# Designing a helical minibinder for UPF0235 protein AXK12_05840

The target was UPF0235 protein AXK12_05840, from Opitutaceae.

Target sequence: MADLKKPASRDSAQQPHCLLTIKAVPNAPKSALVGWLGDALKVRLKSPPVDGKANAELCRFLAEILHLPRGAVTLATGAAAREKRVRIAGISLEQVGEKIAALLIANGQPAPP

Starting binder: SKKEELRALITKYKNQIKMNEREEKINKEEVAKTGSESAALKAIYARFTVKVLKEFLAEAEAQ

Predicted complex (target, then binder):
């Protein structure tokens, strides 16, 4: 009865995580960071505008650029909406935000006009 | 000239730091008033942007 040791109680809800608001733009030739649009990170996605495929590509792309495992990025809300929230496990919002800011500033886009 | 371009870049970073520090403050005040998750995220993103801009500024000033 190893289940009594509560291995399931250590799911991602009890570990460090952050939430990002994403504005997703499907049908792009490449997945790419675009910049901040208000409180949302605008992201182009190499995927058709089918919610399951766009959601999967969003999570895959974010995990790739943040150098995290595929399972670290999951959809929290907005499965059928352009504005989505993703949960990113095992990393602080500060670390994710700094990585994104560095990528945007290096590309000459540190802030929206 | 390259020196003029560098000075312009340094000025640009300093101005962007000031703008983002103001954005952080405004949005923190909105959070205190309304509890808005959107404003909390804007404040946090502005703070991260300032931190990274200061690193870029320091590198440019070391030239």
């Amino acid at each position: 009865m190893a289940d009594l040791k509560k291995p399931a109680s250590r799911d991602s809800a009890q570990q460090p995580h952050c939430l990002l608001t994403i504005k997703a733009v499907p049908n792009a030739p490449k997945s790419a960071l675009v910049g901040w649009l208000g409180d949302a990170l605008k992201v182009r996605l190499k995927s058709p505008p089918v919610d399951g495929k766009a959601n999967a590509e969003l999570c895959r792309f974010l995990a790739e650029i943040l150098h995290l495992p595929r399972g670290a990025v999951t959809l929290a809300t907005g499965a059928a909406a352009r504005e989505k929230r993703v949960r990113i496990a095992g990393i602080s919002l500060e670390q994710v935000g700094e990585k994104i800011a560095a990528l945007l500033i290096a590309n000459g886009q540190p802030a929206p006009p | 000239s390259k020196k003029e371009e560098l000075r312009a870049l340094i000025t640009k970073y300093k101005n962007q730091i000031k703008m983002n520090e103001r954005e952080e403050k405004i949005n923190k005040e909105e959070v205190a008033k309304t509890g808005s998750e959107s404003a909390a995220l804007k404040a946090i993103y502005a703070r991260f942007t300032v931190k990274v801009l200061k690193e870029f500024l320091a590198e440019a000033e070391a030239q």

All structures here were computed, and every verdict on binding is a prediction drawn from a modelled interface, not a measurement.

## Contacts along the binder's two helices

The first trial put arginine in place of Lys42 and lysine in place of Tyr45, and predicted affinity fell. In the starting design, these residues of the binder's second helix had rested against the target's Gly38 and Trp36, respectively. The variant could not be placed reliably. Setting a charge where an aromatic ring had met tryptophan may have been costly, but the substitutions were not tested separately.

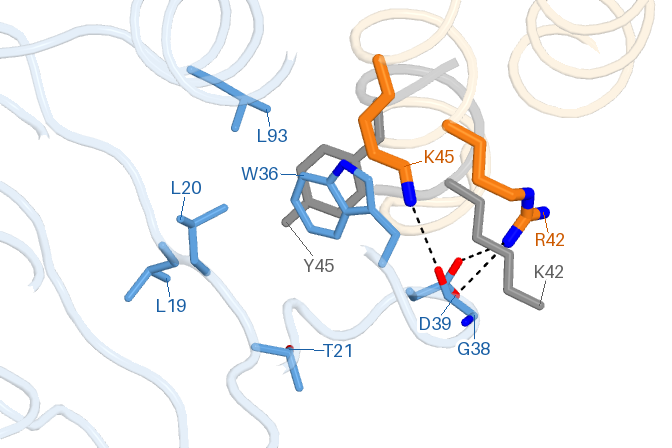
Arginine in place of Lys42 and lysine in place of Tyr45 near the target's Trp36, Gly38 and Asp39, with old side chains gray, new ones orange and target residues blue. Here and below, any dashes link polar atoms that lie close in one sampled model; some don't hold up in repeat predictions, and the text doesn't count them.

With glutamate in place of Lys51, the second trial underperformed in silico. The lysine had lain against the target's Glu98 and formed a salt bridge with it. No dependable pose emerged, but reversing the charge presumably turned that attraction into repulsion.

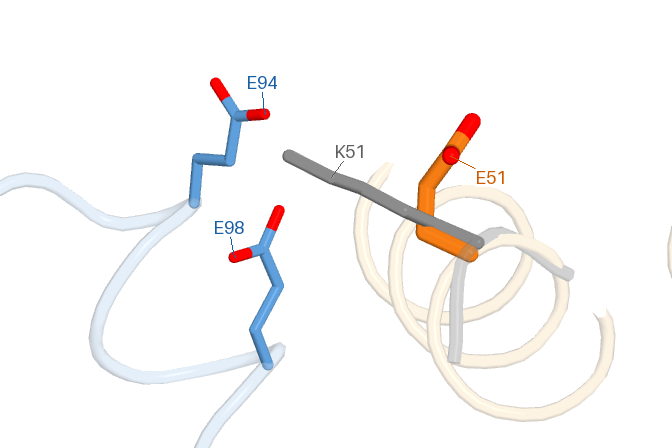
Glutamate in place of Lys51, laid onto the earlier pose beside the target's Glu94 and Glu98.

Phenylalanine in place of Gln16, the third trial, was inferior by the score. This position on the binder's first helix had only grazed the target's Pro110. The variant's placement was uncertain, and so faint an original contact did not explain the decline.

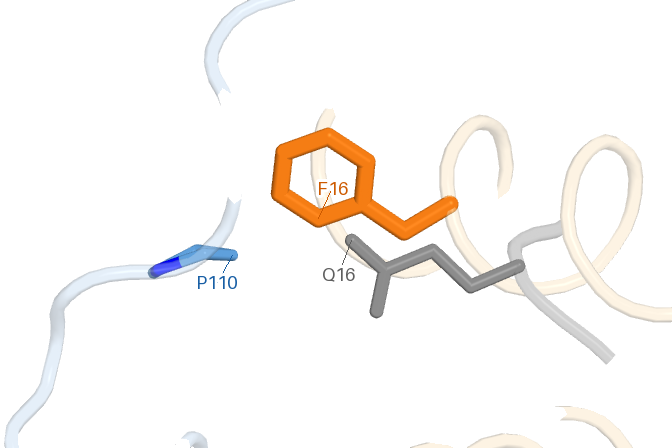
Phenylalanine in place of Gln16, near the target's Pro110.

In the fourth trial, with valine in place of Ile44 and phenylalanine in place of Lys51, the modelled interface deteriorated. Ile44 had made no lasting contact, whereas Lys51 had supplied the salt bridge to the target's Glu98, which phenylalanine cannot form. That loss was a plausible cause, although the pose was unresolved and valine may have contributed. The starting design remained the current lead.

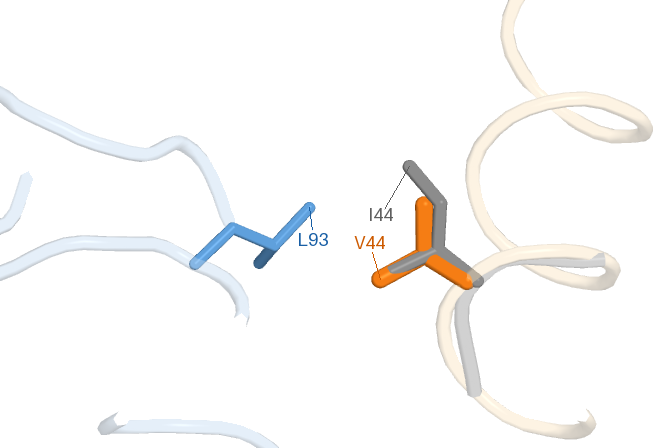
Valine in place of Ile44, laid onto the earlier pose near the target's Leu93.

## The target's Gly38–Asp39 loop

Glutamine in place of Lys42 raised predicted affinity sharply in the fifth trial. Lysine had touched the target's Gly38; glutamine lay against both Gly38 and Asp39, and the binder's Tyr45 gained contact with the target's Leu93. The lysine had formed no salt bridge with Asp39, so a shorter side chain may simply have fitted the loop better. This variant became the current lead.

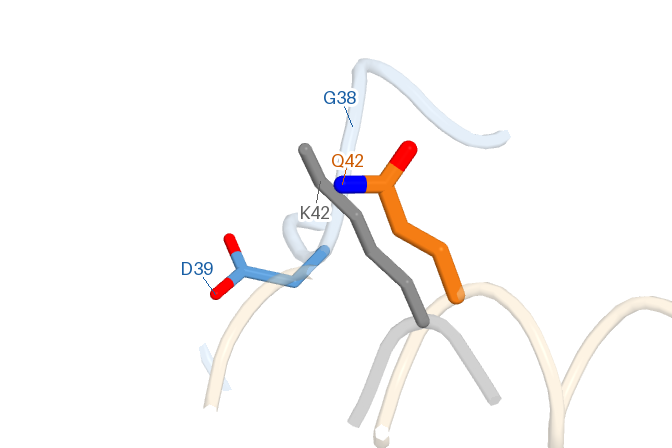
Glutamine in place of Lys42, beside the target's Gly38 and Asp39.

The sixth trial, valine in place of Leu41, underperformed the current lead by a wide margin in silico. Both side chains touched the target's Asp39, but contacts disappeared farther along the binder's helix. Phe48 left the target's Leu93, Val52 left Glu98, and Lys51 lost a salt bridge it had made with Glu94 in the current lead. In this setting, the shorter side chain apparently altered how the helix sat.

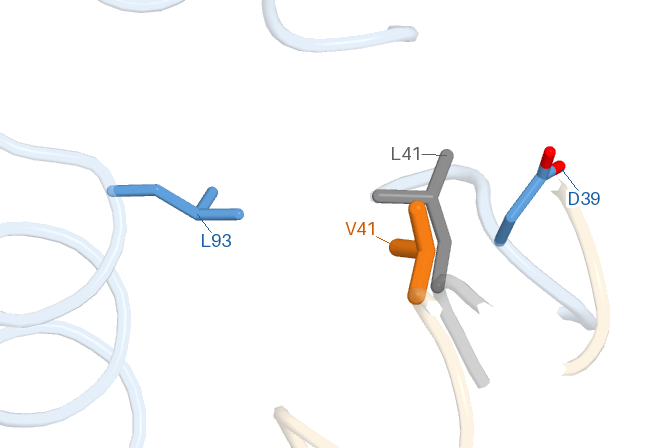
Valine in place of Leu41, near the target's Asp39 and Leu93.

Valine in place of Leu41 returned in the seventh trial, alongside glutamate in place of Gln42, and predicted affinity fell steeply. Both original residues had touched the target's Asp39, with Gln42 also meeting Gly38. The variant had no trustworthy pose. Since valine alone had already produced a large decline, glutamate could not be assigned the blame.

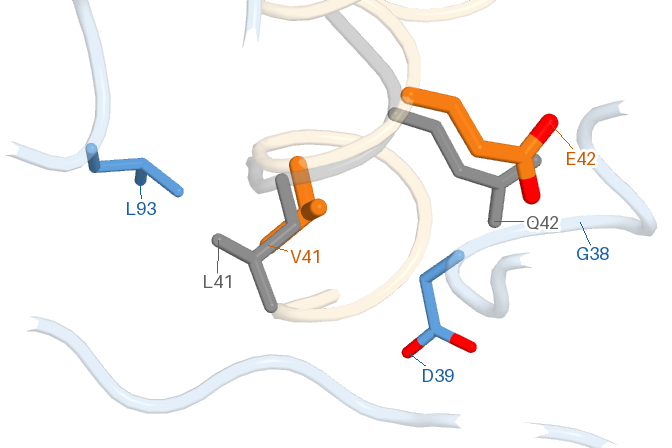
Valine in place of Leu41 and glutamate in place of Gln42, near the target's Gly38, Asp39 and Leu93.

## Around the target's Leu93 and Ile105

The eighth trial combined leucine in place of Tyr45 with alanine in place of Phe48, and the modelled interface improved greatly. Leucine kept the tyrosine's contacts with the target's Trp36 and Leu93 but gave up Asp39. Alanine retained Gly97 and Glu98 while releasing Leu93 and Glu94. Meanwhile, the binder's Leu41 reached Leu93 and its Ile44 reached Leu93 and Glu94, although Lys51 lost its salt bridge to Glu94.

Removing aromatic bulk may have let the helices settle closer together. Glycine has no side chain, so a small residue opposite the target's Gly97 can permit a close approach. Neither substitution could be credited alone, and both passed into the current lead.

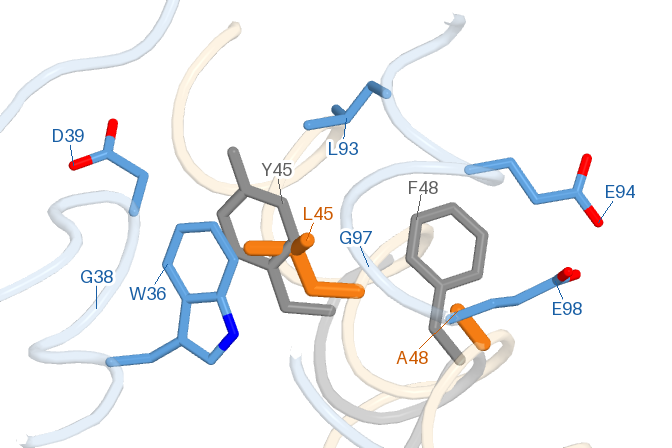
Leucine in place of Tyr45 and alanine in place of Phe48, facing the target's Trp36, Leu93, Gly97 and Glu98.

Lysine in place of Arg7, phenylalanine in place of Asn20 and valine in place of Leu41 made the ninth trial superior by the score. Binder position 7 stayed clear of the target, and position 20 lost a faint contact with the target's Ala111 and Pro112. Valine touched the target's Asp39 and Leu93, just as leucine had. These contacts did not explain the gain. Still, a substitution that had been costly earlier now appeared in an improved design, suggesting that its effect depended on the rest of the binder. All three were carried into the current lead.

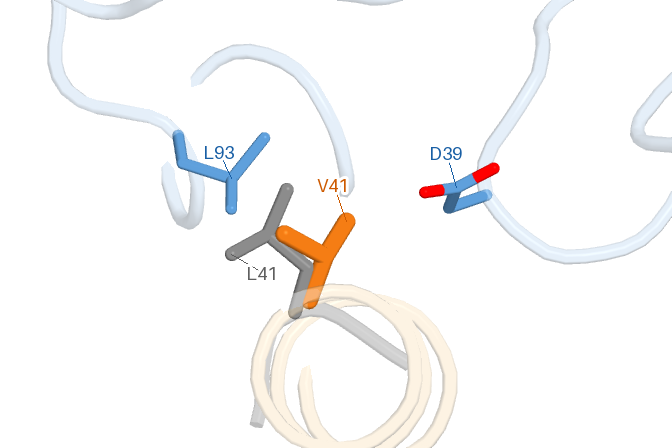
Valine in place of Leu41, beside the target's Asp39 and Leu93.

Predicted affinity held about level in the tenth trial, with glutamine in place of Met19 and tyrosine in place of Leu53. The binder's Met19 had touched the target's Pro113, a contact glutamine did not keep, while tyrosine met the target's Ile105 as leucine had. Unless the effects cancelled, the proline contact mattered little and position 53 had room for a ring. The current lead was retained.

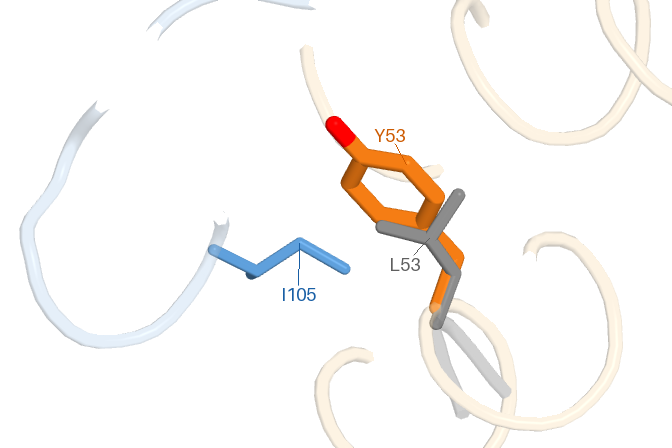
Tyrosine in place of Leu53, beside the target's Ile105.

The eleventh trial introduced leucine in place of Glu23, isoleucine in place of Thr49 and methionine in place of Val52, and it was far inferior by the score. The binder shifted on the target. Leu23 touched the target's Cys18 and Leu93, where glutamate had made no stable contact, and position 49 moved from the target's Ala101 to Glu94. Methionine kept none of valine's contacts with the target's Glu98, Ala101, Ala102 and Ile105. The binder's Tyr13 also lost Ile105, while its Ser38 and Gln42 lost their hydrogen bond and contact, respectively, with Asp39. Larger side chains may have crowded the target's helix, or the new leucine may have favored another pose.

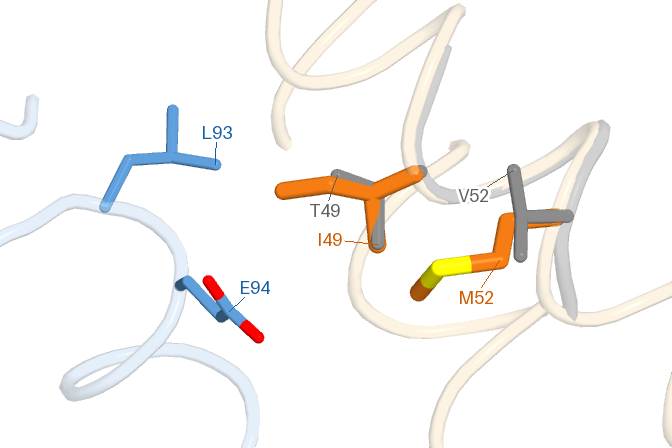
Isoleucine in place of Thr49 and methionine in place of Val52 near the target's Leu93 and Glu94, with the old binder laid onto the new pose.

## The target's proline-rich tail and Arg85

Tryptophan in place of Phe20, the twelfth trial, performed on a par with the current lead in silico. Phenylalanine had made no persistent contact, whereas the larger ring reached the target's Ala111 and Pro112. Aromatic rings often stack well on proline, but this terminal segment may have been too mobile to offer much. The substitution was not kept.

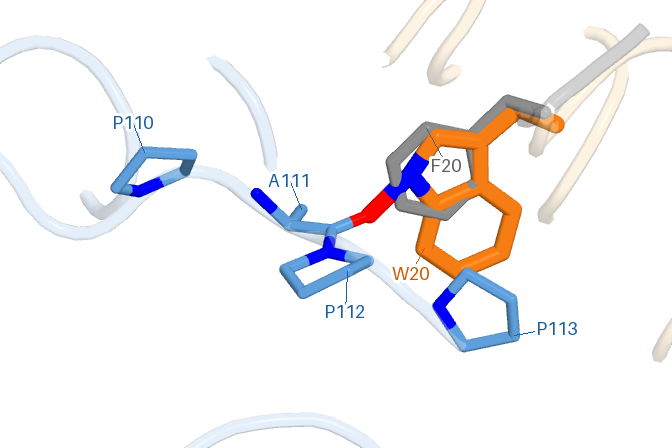
Tryptophan in place of Phe20, beside the target's Pro110, Ala111, Pro112 and Pro113.

Lysine in place of Val41 left predicted affinity essentially unchanged in the thirteenth trial. It preserved contact with the target's Asp39 and Leu93 and added a hydrogen bond to the backbone of the target's Leu19. However, its positive charge approached the target's Arg85, and the binder's Ser38 lost its hydrogen bond to Asp39. Gains and costs seemingly balanced, and valine stayed.

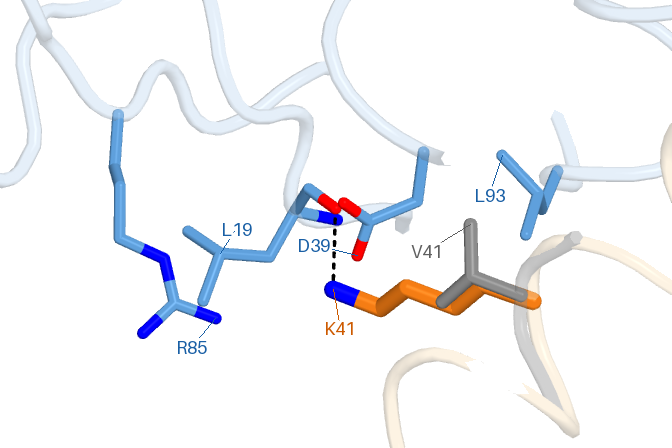
Lysine in place of Val41, among the target's Leu19, Asp39, Arg85 and Leu93.

## The target's helix and the neighboring loop

With asparagine in place of Ala48, the modelled interface deteriorated badly in the fourteenth trial. Asparagine kept alanine's contacts with the target's Gly97 and Glu98, and also touched Glu94 and hydrogen-bonded to its backbone. Yet the binder's Thr49 lost the target's Ala101. The larger, polar group may have propped the helices apart, and one hydrogen bond need not repay the cost of removing an amide from water.

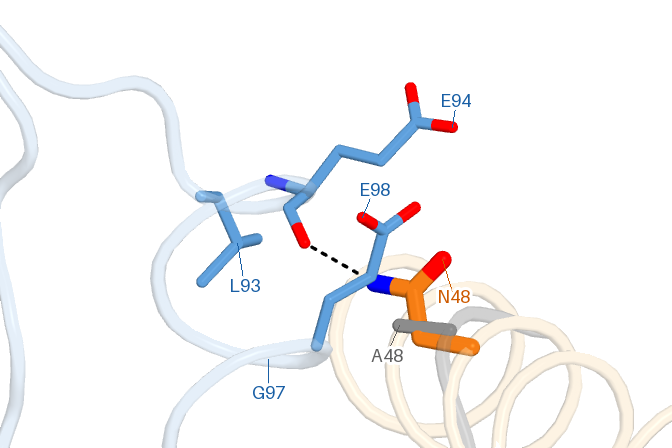
Asparagine in place of Ala48, facing the target's Leu93, Glu94, Gly97 and Glu98.

The fifteenth trial carried methionine in place of Tyr13, phenylalanine in place of Leu45 and valine in place of Leu53, and it heavily underperformed in silico. Methionine lost the tyrosine's contact with the target's Ile105, although Val53 still touched that residue. Phenylalanine added the target's Leu20 and Gly97 to leucine's contacts with Trp36 and Leu93, and the binder's Ser38 gained side-by-side contact with Asp39. Thinner coverage of Ile105 or renewed bulk at position 45 could have outweighed these additions; the trial did not distinguish them.

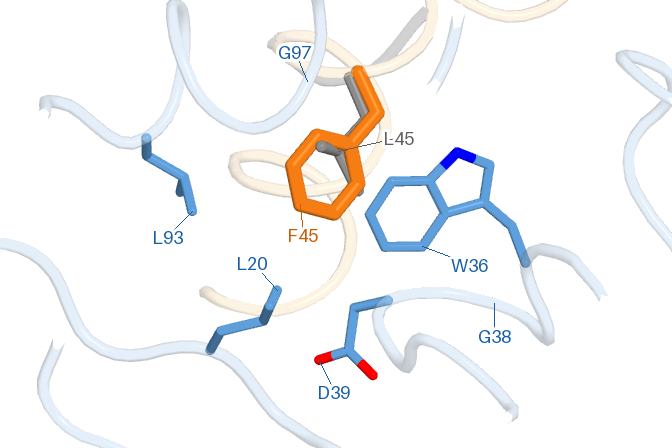
Phenylalanine in place of Leu45, near the target's Leu20, Trp36, Leu93 and Gly97.

Arginine in place of Glu37, glutamate in place of Arg47 and arginine in place of Lys51 roughly tied with the current lead by the score in the sixteenth trial. Binder position 37 exchanged a salt bridge with the target's Arg85 for a like-charge encounter, and position 47 lost a glancing contact with the target's Glu94. Arg51 formed salt bridges with both Glu94 and Glu98, where lysine had bridged only to Glu98. These electrostatic changes may have offset one another, and none was adopted.

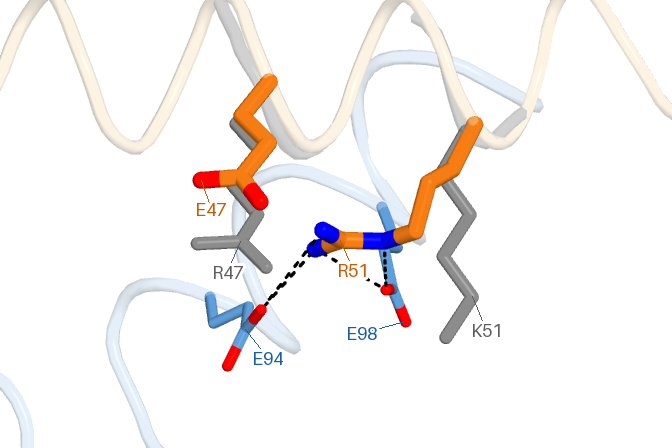
Glutamate in place of Arg47 and arginine in place of Lys51, near the target's Glu94 and Glu98.

In the seventeenth trial, glutamate in place of Gln42 barely moved predicted affinity, and the current lead stood. Glutamate touched the target's Gly38 and Asp39 just as glutamine had. A negative charge was therefore tolerated beside the aspartate, suggesting that shape mattered more than charge here.

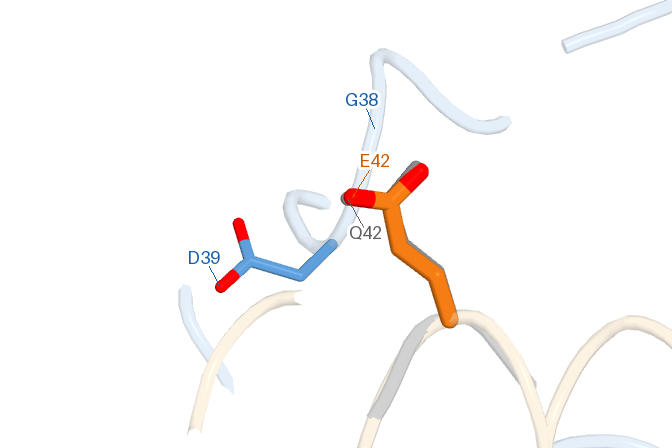
Glutamate in place of Gln42, beside the target's Gly38 and Asp39.

## The interface as a whole

The best design came from the ninth trial and far outperformed the starting binder in silico, with a confidently modelled interface. Its substituted residues were Lys7, Phe20, Val41, Gln42, Leu45 and Ala48.

Final binder: SKKEELKALITKYKNQIKMFEREEKINKEEVAKTGSESAAVQAILARATVKVLKEFLAEAEAQ

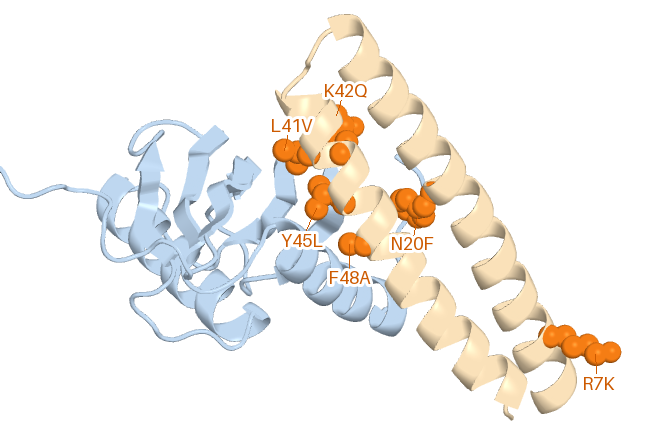
The final complex, with the target pale blue, the binder pale orange and side chains that differ from the start shown as orange spheres.

The predictions favored a binder whose second helix carried the interface with compact, mostly nonpolar side chains. Leu45 met the target's Trp36 and Leu93, supported at Leu93 by the binder's Val41 and Ile44. Ala48 faced the target's Gly97, Thr49 met Ala101, and Val52 spanned the surface from Glu98 to Ile105. The binder's Tyr13, Leu53 and Phe56 completed a hydrophobic cover over Ile105.

Around this core, the preferred designs had lysine or arginine at position 51 for the target's Glu98, and glutamine or glutamate at position 42 against the Gly38–Asp39 loop. In the best design, the binder's Ser38 also hydrogen-bonded to Asp39, and its Glu37 paired with Arg85.

The predictions argued against asparagine at position 48 and against losing the positive charge at 51. Less directly, since the evidence came from combined substitutions, they discouraged aromatic bulk at 45 and 48, lysine at 45, and larger residues at 49 and 52. Position 41 had to be judged in context, and extra contact with the target's tail brought no predicted benefit.